Fitting an antibody to a charged and nonpolar surface of a RelE/StbE toxin

A surface that mixes charged and nonpolar groups poses a double problem: a binder must cover the greasy patches without stripping water from charges it cannot pair. The site on this addiction module toxin, a RelE/StbE family member from the Terrabacteria group, was of that kind. Aromatic and aliphatic side chains lay on its strands, flanked by a lysine-rich helix and a loop bearing glutamates.

The target sequence was: MDYKIEFSKKAKKQFKSLPKLFQERLAPQINALASNPRPRGSIQLSGVEEDVYRIRVGDYRIVYEIYDKILLVWIIEMGHRREVYRKK

The starting binder was an antibody Fv: VH: QVQLVQSGAEVKKPGSSVKVSCKASGYTDDIRTINWVRQAPGQGLEWIGQIHTEFGVTNYNAKFQGRVTITVDKSTTTAYMELSSLRSEDTAVYFCAGYVFSMGEGVRLYWGQGTTVTVSS VL: DIQMTQSPSSLSASVGDRVTITCKASQDIGKWLAWYQQKPGKAPKFLIYYASRRVWGVPDRFSGSGSGTDFTLTISSLQPEDFATYFCQQNYRKLRTFGQGTKLEIK

Modelled complex:
Amino acid sequence: MDYKIEFSKKAKKQFKSLPKLFQERLAPQINALASNPRPRGSIQLSGVEEDVYRIRVGDYRIVYEIYDKILLVWIIEMGHRREVYRKK
Amino acid sequence: QVQLVQSGAEVKKPGSSVKVSCKASGYTDDIRTINWVRQAPGQGLEWIGQIHTEFGVTNYNAKFQGRVTITVDKSTTTAYMELSSLRSEDTAVYFCAGYVFSMGEGVRLYWGQGTTVTVSS
Amino acid sequence: DIQMTQSPSSLSASVGDRVTITCKASQDIGKWLAWYQQKPGKAPKFLIYYASRRVWGVPDRFSGSGSGTDFTLTISSLQPEDFATYFCQQNYRKLRTFGQGTKLEIK
């Protein structure tokens, strides 16, 4: 049973701003959420909503929401690890 | 950043319906849900329901199930709450609230100014 | 059908006092518990979410604790602007229920 993957406007913009190499590394991991929206290593974001999760791909984090009733994964945002990679 | 402006006060007769609007402006793309909460005079807060702004999925307090409908018009960034079969105990101030989350800022809630609905014979 | 019960219903205190308000859920809700402050004629103000996390901009004299069924809001040193009504709210599994409120008054 496969979930449909949808991107928020914010997440689309963030993805398109990545270098092509990173897009190619992230896309398979995002697409894998369609068949397994709660993969090993996913973390429910405590305090936000019960259905909001995060996965990590290298130094990037992908935040998404799961709608089991309509088989939907909504990619909310993605970004680089902020607390580790501040420019100096 | 986000402002929610609600429609004006309403005076209604028992048995009728009311539809309150909640127009969002500013950085509205970050709003995940719109919640509706009411408060009768001198009373506490009562959650009515919520709607997911992108996908229109609703969740209602069972007390209101069957007489409340919450909708969103994405083209105008406006949410609506319609309550039917009004009774005098539905007299209250009705608030909308926008639930916002981002990784950098965490959770925030933006409130409308409230809409007074008076139900009297 | 989760009910939330606050204690006390009202409380008198002086500026500088430490105040504790409790909230009990009718079933285990984990940490899915929020606290709100409301002054007369105003919309509520979001204070605490996930039992213990302060919303951005909320002073650190406000703290929340608890899990399961028993929750506490503590104000470590009351300020004049803290006299208000306080509500807990469960937000387990997409549903929301407010407690009845605790009115905090100046002594």
């Amino acid at each position: 049973m496969d979930y449909k993957i949808e991107f928020s406007k914010k997440a689309k913009k963030q993805f398109k701003s990545l270098p092509k190499l990173f897009q190619e590394r992230l896309a398979p991991q995002i697409n894998a959420l369609a068949s397994n929206p709660r993969p090993r290593g996913s973390i429910q974001l405590s305090g936000v909503e019960e259905d909001v999760y995060r996965i990590r791909v290298g130094d990037y984090r992908i935040v998404y929401e799961i709608y089991d009733k309509i088989l939907l994964v909504w990619i909310i945002e993605m970004g680089h690890r902020r607390e580790v990679y501040r420019k100096k | 950043q986000v402002q929610l402006v609600q429609s004006g006060a309403e005076v209604k007769k028992p048995g009728s319906s009311v539809k309150v609007s909640c127009k969002a402006s500013g950085y509205t793309d970050d709003i995940r849900t719109i919640n509706w909460v009411r408060q009768a005079p001198g009373q506490g807060l009562e959650w009515i329901g919520q709607i997911h702004t992108e996908f229109g999925v609703t969740n209602y307090n069972a007390k209101f199930q069957g007489r409340v409908t919450i909708t969103v018009d994405k083209s105008t960034t406006t949410a609506y709450m319609e309550l039917s079969s009004l009774r005098s105990e539905d007299t209250a101030v009705y608030f909308c609230a926008g639930y916002v989350f981002s990784m950098g800022e965490g959770v925030r809630l933006y409130w409308g100014q409230g809409t007074t609905v008076t139900v009297s014979s | 059908d989760i009910q939330m019960t606050q204690s006390p219903s009202s409380l008198s205190a002086s500026v500088g006092d430490r105040v504790t308000i409790t909230c009990k859920a009718s079933q285990d809700i984990g940490k899915w518990l929020a606290w709100y402050q409301q002054k007369p004629g105003k919309a509520p103000k979001f204070l605490i979410y996930y039992a213990s996390r302060r919303v951005w901009g909320v002073p650190d004299r406000f703290s929340g604790s608890g899990s399961g069924t028993d929750f506490t809001l503590t104000i470590s040193s009351l300020q004049p602007e803290d006299f208000a009504t306080y509500f807990c709210q469960q937000n387990y599994r997409k549903l929301r229920t407010f407690g009845q409120g605790t009115k905090l008054e100046i002594k």

Numbering is sequential along each chain. Binder residues are marked heavy or light, and unmarked residues belong to the target. All structures and changes in binding were computed, and none was measured in the laboratory.

In the starting model, the second heavy-chain loop lay over target Y67, L72 and W74, the third reached L45, V48 and V63, and the light chain covered the loop from S46 to E50. Each step mutated the parent sequence, meaning the best design up to that point.

The first step was light Y92L, at a tyrosine that only grazed target E50. Predicted affinity stayed about the same, and the parent was kept. Leucine rested more fully against E50, but nonpolar contact with a glutamate presumably offered little.

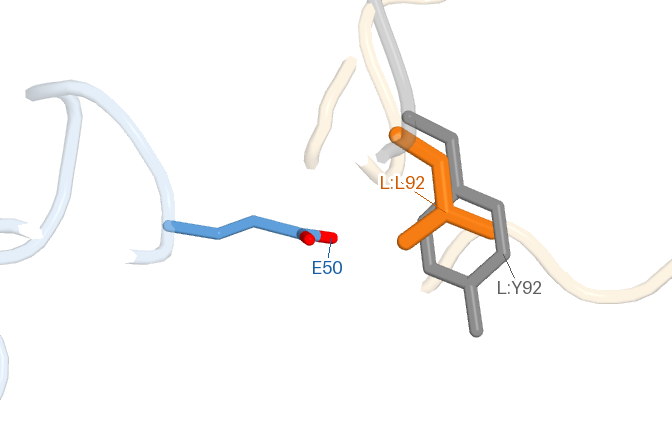
Light Y92L beside target E50, with the old side chain in gray, the new one in orange and the target in blue. Throughout, dashed lines are the polar contacts of just the one model drawn; only those that persist from model to model count as bonds in the text.

Heavy H52Y replaced a histidine that hydrogen-bonded to target Y67 and lay against Y67 and W74. The variant was predicted to bind better, and it became the parent sequence. Tyrosine hydrogen-bonded to E49 and contacted E65 and Y67, while heavy R32 lost its salt bridge to E49. The longer side chain may have helped by bringing a hydroxyl within reach of the acidic loop.

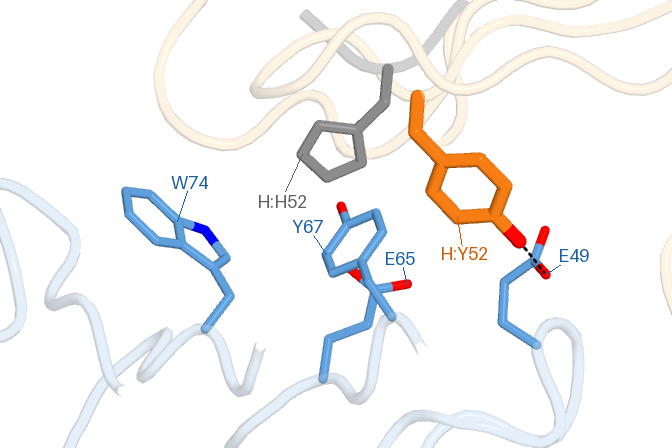
Heavy H52Y among target E49, E65, Y67 and W74.

Heavy D29E lengthened an aspartate in marginal contact with target K9. With this mutation the binder was expected to track the parent closely, and it was not adopted. Glutamate likewise only brushed K9, so the extra methylene apparently changed little.

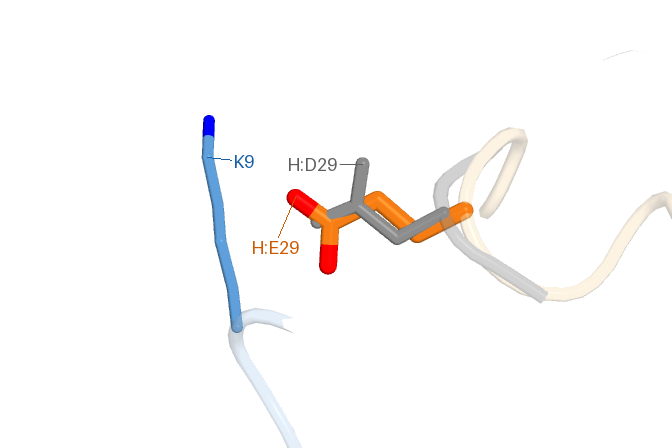
Heavy D29E near target K9.

Heavy S102N altered a serine at the fringe of target K10 and E77. Given this mutation, the binder was predicted to bind no differently, and serine stayed. Asparagine was just as peripheral, consistent with an exchange of small polar groups that had no firm partner.

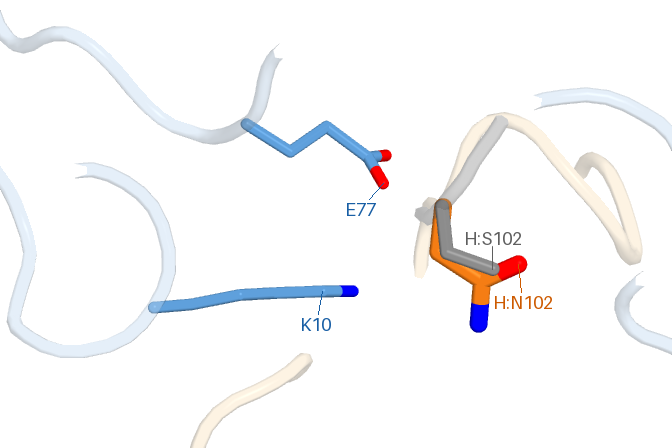
Heavy S102N near target K10 and E77.

Heavy R32K replaced an arginine that formed a salt bridge with target E65 and leaned on I76. The mutation left the modelled binder holding less tightly, and it was dropped. Lysine scarcely reached either residue, and heavy M103 lost its backbone hydrogen bond to E77. Positive charge alone seemed insufficient here without the accompanying contact.

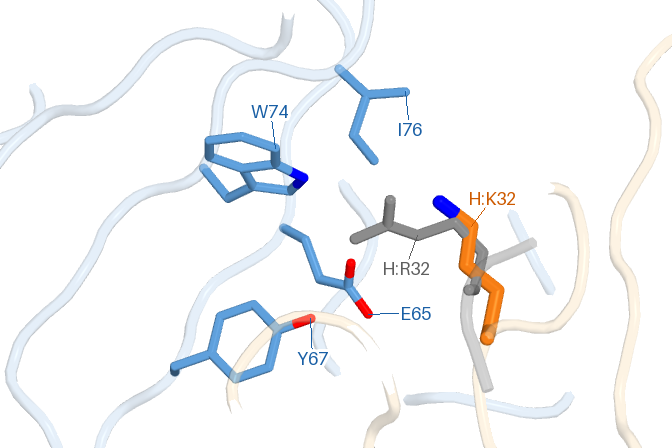
Heavy R32K with target E65, Y67, W74 and I76.

Heavy F55P removed a ring that covered target Y67, I70, L72 and W74. Predicted affinity went down, and the parent stood. Proline kept all these partners except I70, but it offers less nonpolar surface and restricts the backbone, either of which could explain the loss.

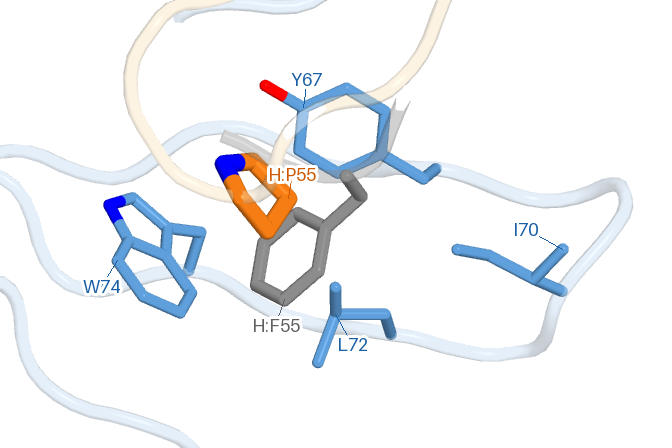
Heavy F55P against target Y67, I70, L72 and W74.

The next step combined heavy R32Y and heavy V107L. The arginine had engaged target E65 and I76, and the valine S46 and V48. The variant was predicted to bind far worse and was discarded. The binder shifted on the target, with tyrosine contacting E49 and W74 and hydrogen-bonding to E65, while leucine merely skimmed G47. A rigid ring or a larger aliphatic group may have fitted poorly, but their effects could not be separated.

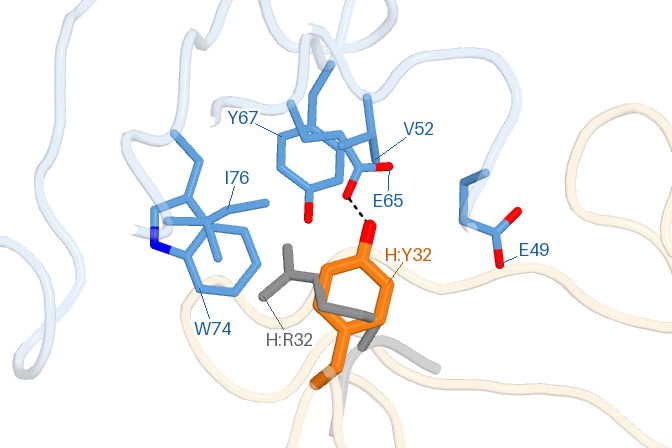
Heavy R32Y with target E49, V52, E65, Y67, W74 and I76.

Heavy D30N and heavy G106D were made together, at an aspartate paired with target K10 and a glycine with no lasting target contact. With both included, the binder was expected to underperform the parent, so neither was kept. Neither new side chain held on to the target. Losing the K10 salt bridge was a plausible cost, although replacing the glycine could also have been responsible.

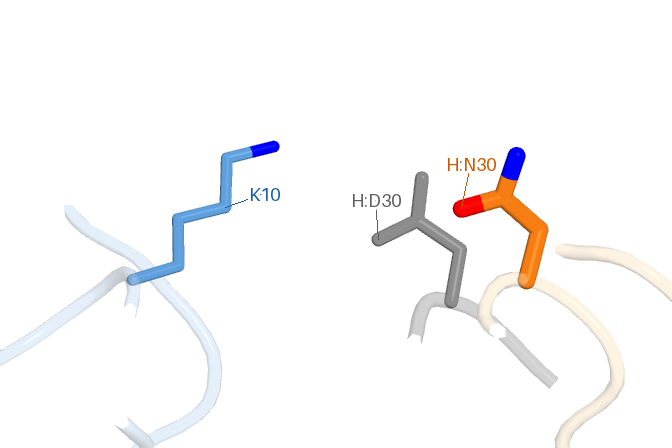
Heavy D30N near target K10.

Heavy R32M and heavy F55I changed the arginine at target E65 and I76 and the phenylalanine over Y67, I70, L72 and W74. Given this pair, the binder was expected to bind better, and both joined heavy Y52 in the parent sequence. Methionine settled against V48 and W74, and isoleucine retained Y67, L72 and W74. Heavy D29 gained a salt bridge to K13, while heavy Y52 lost its hydrogen bond to E49. A flexible nonpolar chain and a compact branched one may have seated the loops better on the hydrophobic patch, though neither could be credited alone.

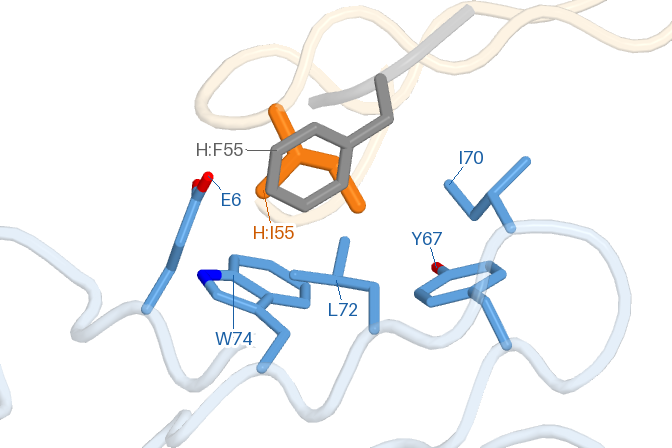
Heavy F55I with target E6, Y67, I70, L72 and W74.

Heavy D29W was then paired with light W32Y. The aspartate now formed salt bridges with target K9 and K13, and the tryptophan spanned G47 to E50. These mutations were predicted to leave the binder holding far less tightly, and they were rejected. No reliable binding arrangement emerged, so new contacts could not be assigned. Lost charge pairing and reduced coverage of the loop were both possible causes.

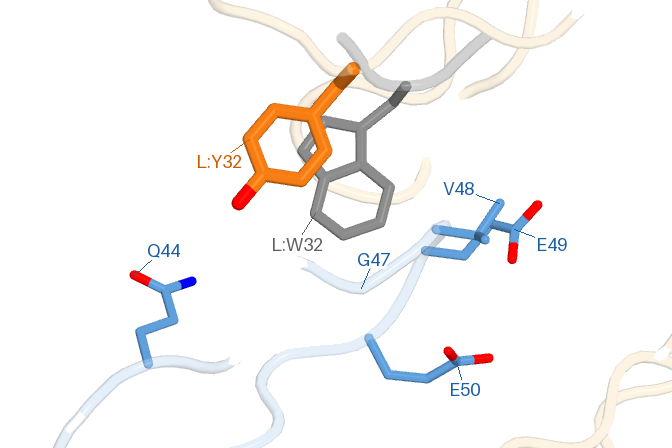
Light W32Y with target Q44, G47, V48, E49 and E50.

Heavy Y52F and heavy F101R followed. The tyrosine hydrogen-bonded to target E65 and touched Y67 and W74, while the phenylalanine lay on V48 and hydrogen-bonded through its backbone to K10. Predicted affinity fell sharply, and the parent was retained. Heavy F52 contacted E49 and Y67, heavy R101 lay against I76, and heavy D29 lost its bridge to K13. Placing a cation near the target's lysines may have been costly, but that change was not tested apart from removal of the hydroxyl.

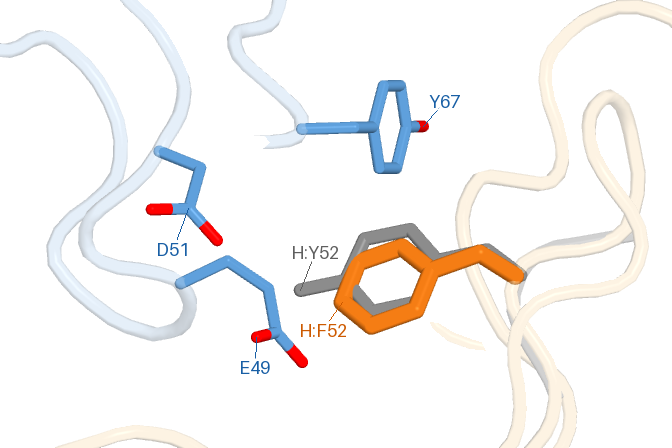
Heavy Y52F with target E49, D51 and Y67, the old binder laid onto the new pose.

Heavy G106D was next made alone, at the glycine that lacked a steady partner. The variant was computed to bind far worse and was set aside. Aspartate found no partner either, while contacts from the first heavy-chain loop to K9, K10 and V48 were lost. Local contacts did not explain this, although the third loop may have needed glycine's flexibility. The result also cautioned against blaming heavy D30N for the earlier paired loss.

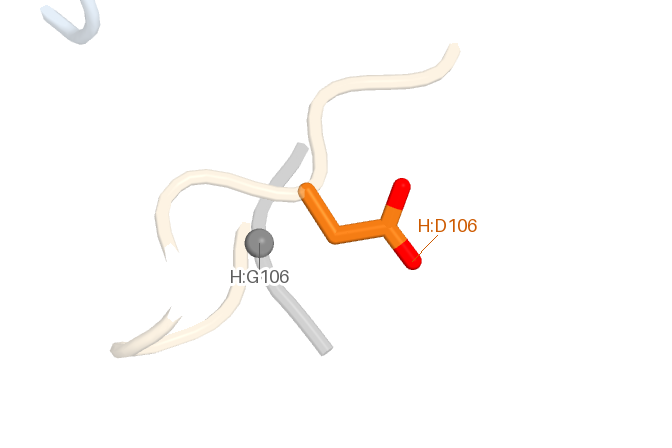
Heavy G106D, with no target residue close enough to be drawn.

Heavy I55P replaced the isoleucine resting on target Y67, L72 and W74. With proline there, the binder was expected to fall far short of the parent, and isoleucine stayed. Proline reached Y67 and L72, but both it and heavy M32 lost W74. As with heavy F55P, a small, constrained residue seemed poorly suited to covering this patch.

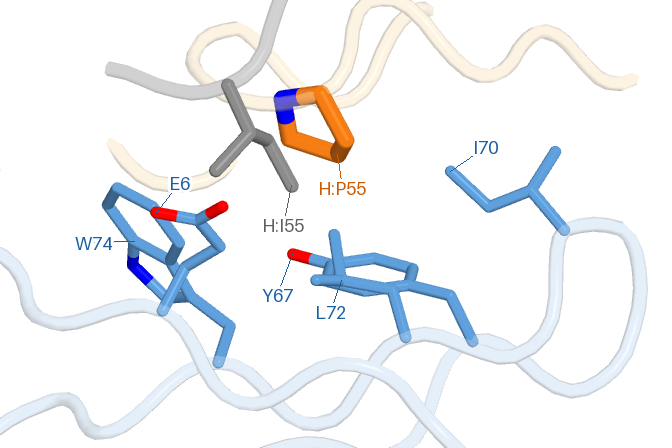
Heavy I55P with target E6, Y67, I70, L72 and W74.

Heavy I55M changed the same isoleucine, together with heavy M103Y at a methionine nestled among target V63, E77, M78 and V84. Given both, the binder was predicted to bind far worse, and neither was carried forward. Heavy M55 kept the isoleucine's partners and added I70. Heavy Y103 preserved the backbone hydrogen bond to E77 but lay against L45, R61, V63 and V84, giving up M78, and the heavy D29 bridge to K13 disappeared. The ring may have been too bulky for the methionine's place, though either mutation could have contributed.

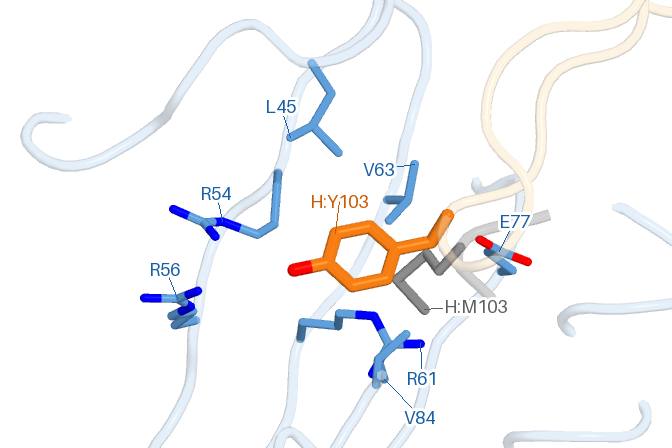
Heavy M103Y with target L45, R61, V63, E77 and V84 among its neighbors.

Heavy D29W was then made by itself, removing the carboxylate paired with target K9 and K13. It left the modelled binder holding far less tightly, and it was dropped. Tryptophan made no stable contact, the binder moved, and heavy D30 lost its salt bridge to K10. Since glutamate had been tolerated in an earlier parent, the lysine-rich helix appeared to favor an acid here over a large neutral ring.

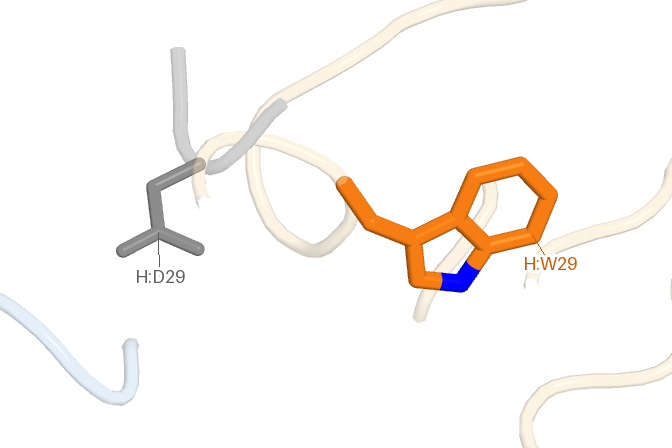
Heavy D29W, the old binder laid onto the new pose, with no target residue close enough to be drawn.

Heavy F101N and heavy S102Y altered the phenylalanine at target V48 and K10 and the serine bordering K10 and E77. Predicted affinity dropped steeply, and the parent was unchanged. The binder could not be placed with confidence, leaving no contacts to interpret. Loss of the nonpolar ring would fit the heavy F101R result, but both phenylalanine replacements came with a second mutation.

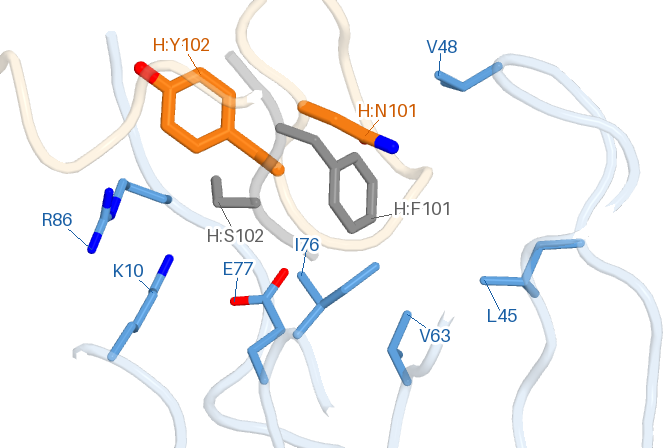
Heavy F101N and S102Y with target K10, L45, V48, V63, I76, E77 and R86.

Heavy Y52H restored the original histidine in place of the tyrosine contacting target E65, Y67 and W74. The variant was predicted to bind better and became the parent sequence. Histidine lay against W74 alone, so the contacts did not readily explain the gain. Tyrosine's earlier advantage may have depended on its surroundings, since its hydrogen bond to E49 had vanished when heavy M32 and I55 arrived.

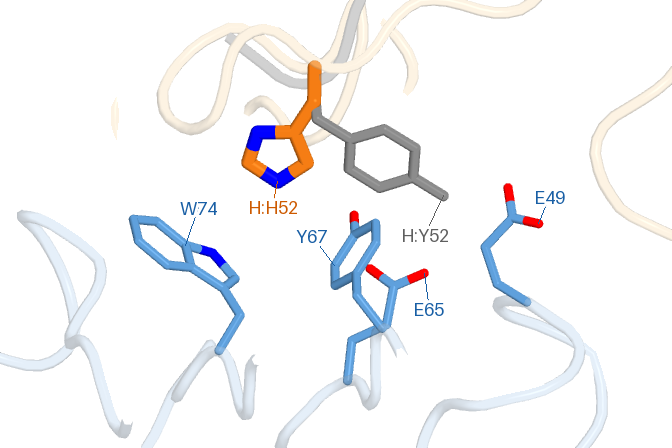
Heavy Y52H among target E49, E65, Y67 and W74.

This design was the best overall. It differed from the start only by heavy R32M and F55I, yet was predicted to bind far better, with a confidently modelled interface.

Its sequence was: VH: QVQLVQSGAEVKKPGSSVKVSCKASGYTDDIMTINWVRQAPGQGLEWIGQIHTEIGVTNYNAKFQGRVTITVDKSTTTAYMELSSLRSEDTAVYFCAGYVFSMGEGVRLYWGQGTTVTVSS VL: DIQMTQSPSSLSASVGDRVTITCKASQDIGKWLAWYQQKPGKAPKFLIYYASRRVWGVPDRFSGSGSGTDFTLTISSLQPEDFATYFCQQNYRKLRTFGQGTKLEIK

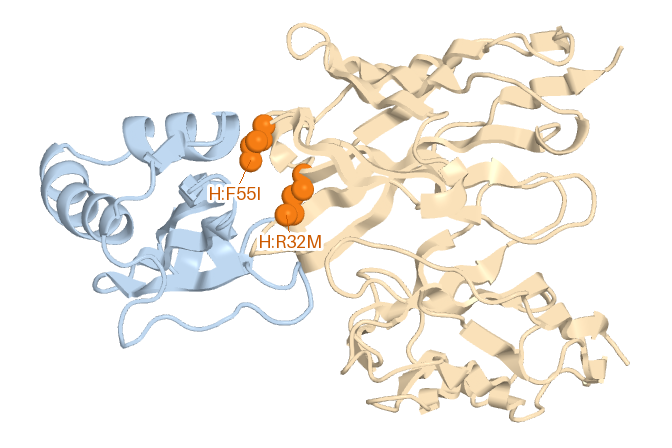
The final complex, with the target in pale blue, the binder in pale orange and side chains that differ from the start as orange spheres.

The predictions favored a binder with a nonpolar center and complementary charges around it. At the center, flexible methionine at heavy 32 met target V48, and branched isoleucine at heavy 55 covered Y67, L72 and W74. Alongside that pair, histidine was preferred to tyrosine at heavy 52. Heavy F101 and V107 added nonpolar cover for V48, heavy M103 fitted among V63, M78 and V84, and light W32 spread over G47 to E50, although these residues were changed only in paired mutations.

Around the center, the favored design offered acids at heavy 29 and 30 to target K13 and K10. Light R93, K94 and R96, which were never varied, paired with E50, E65 and E49. The predictions argued against proline at heavy 55, lysine at heavy 32, tryptophan at heavy 29 and aspartate in place of heavy G106, even though that glycine made no steady contact. They also favored revisiting an accepted mutation once its neighbors had changed.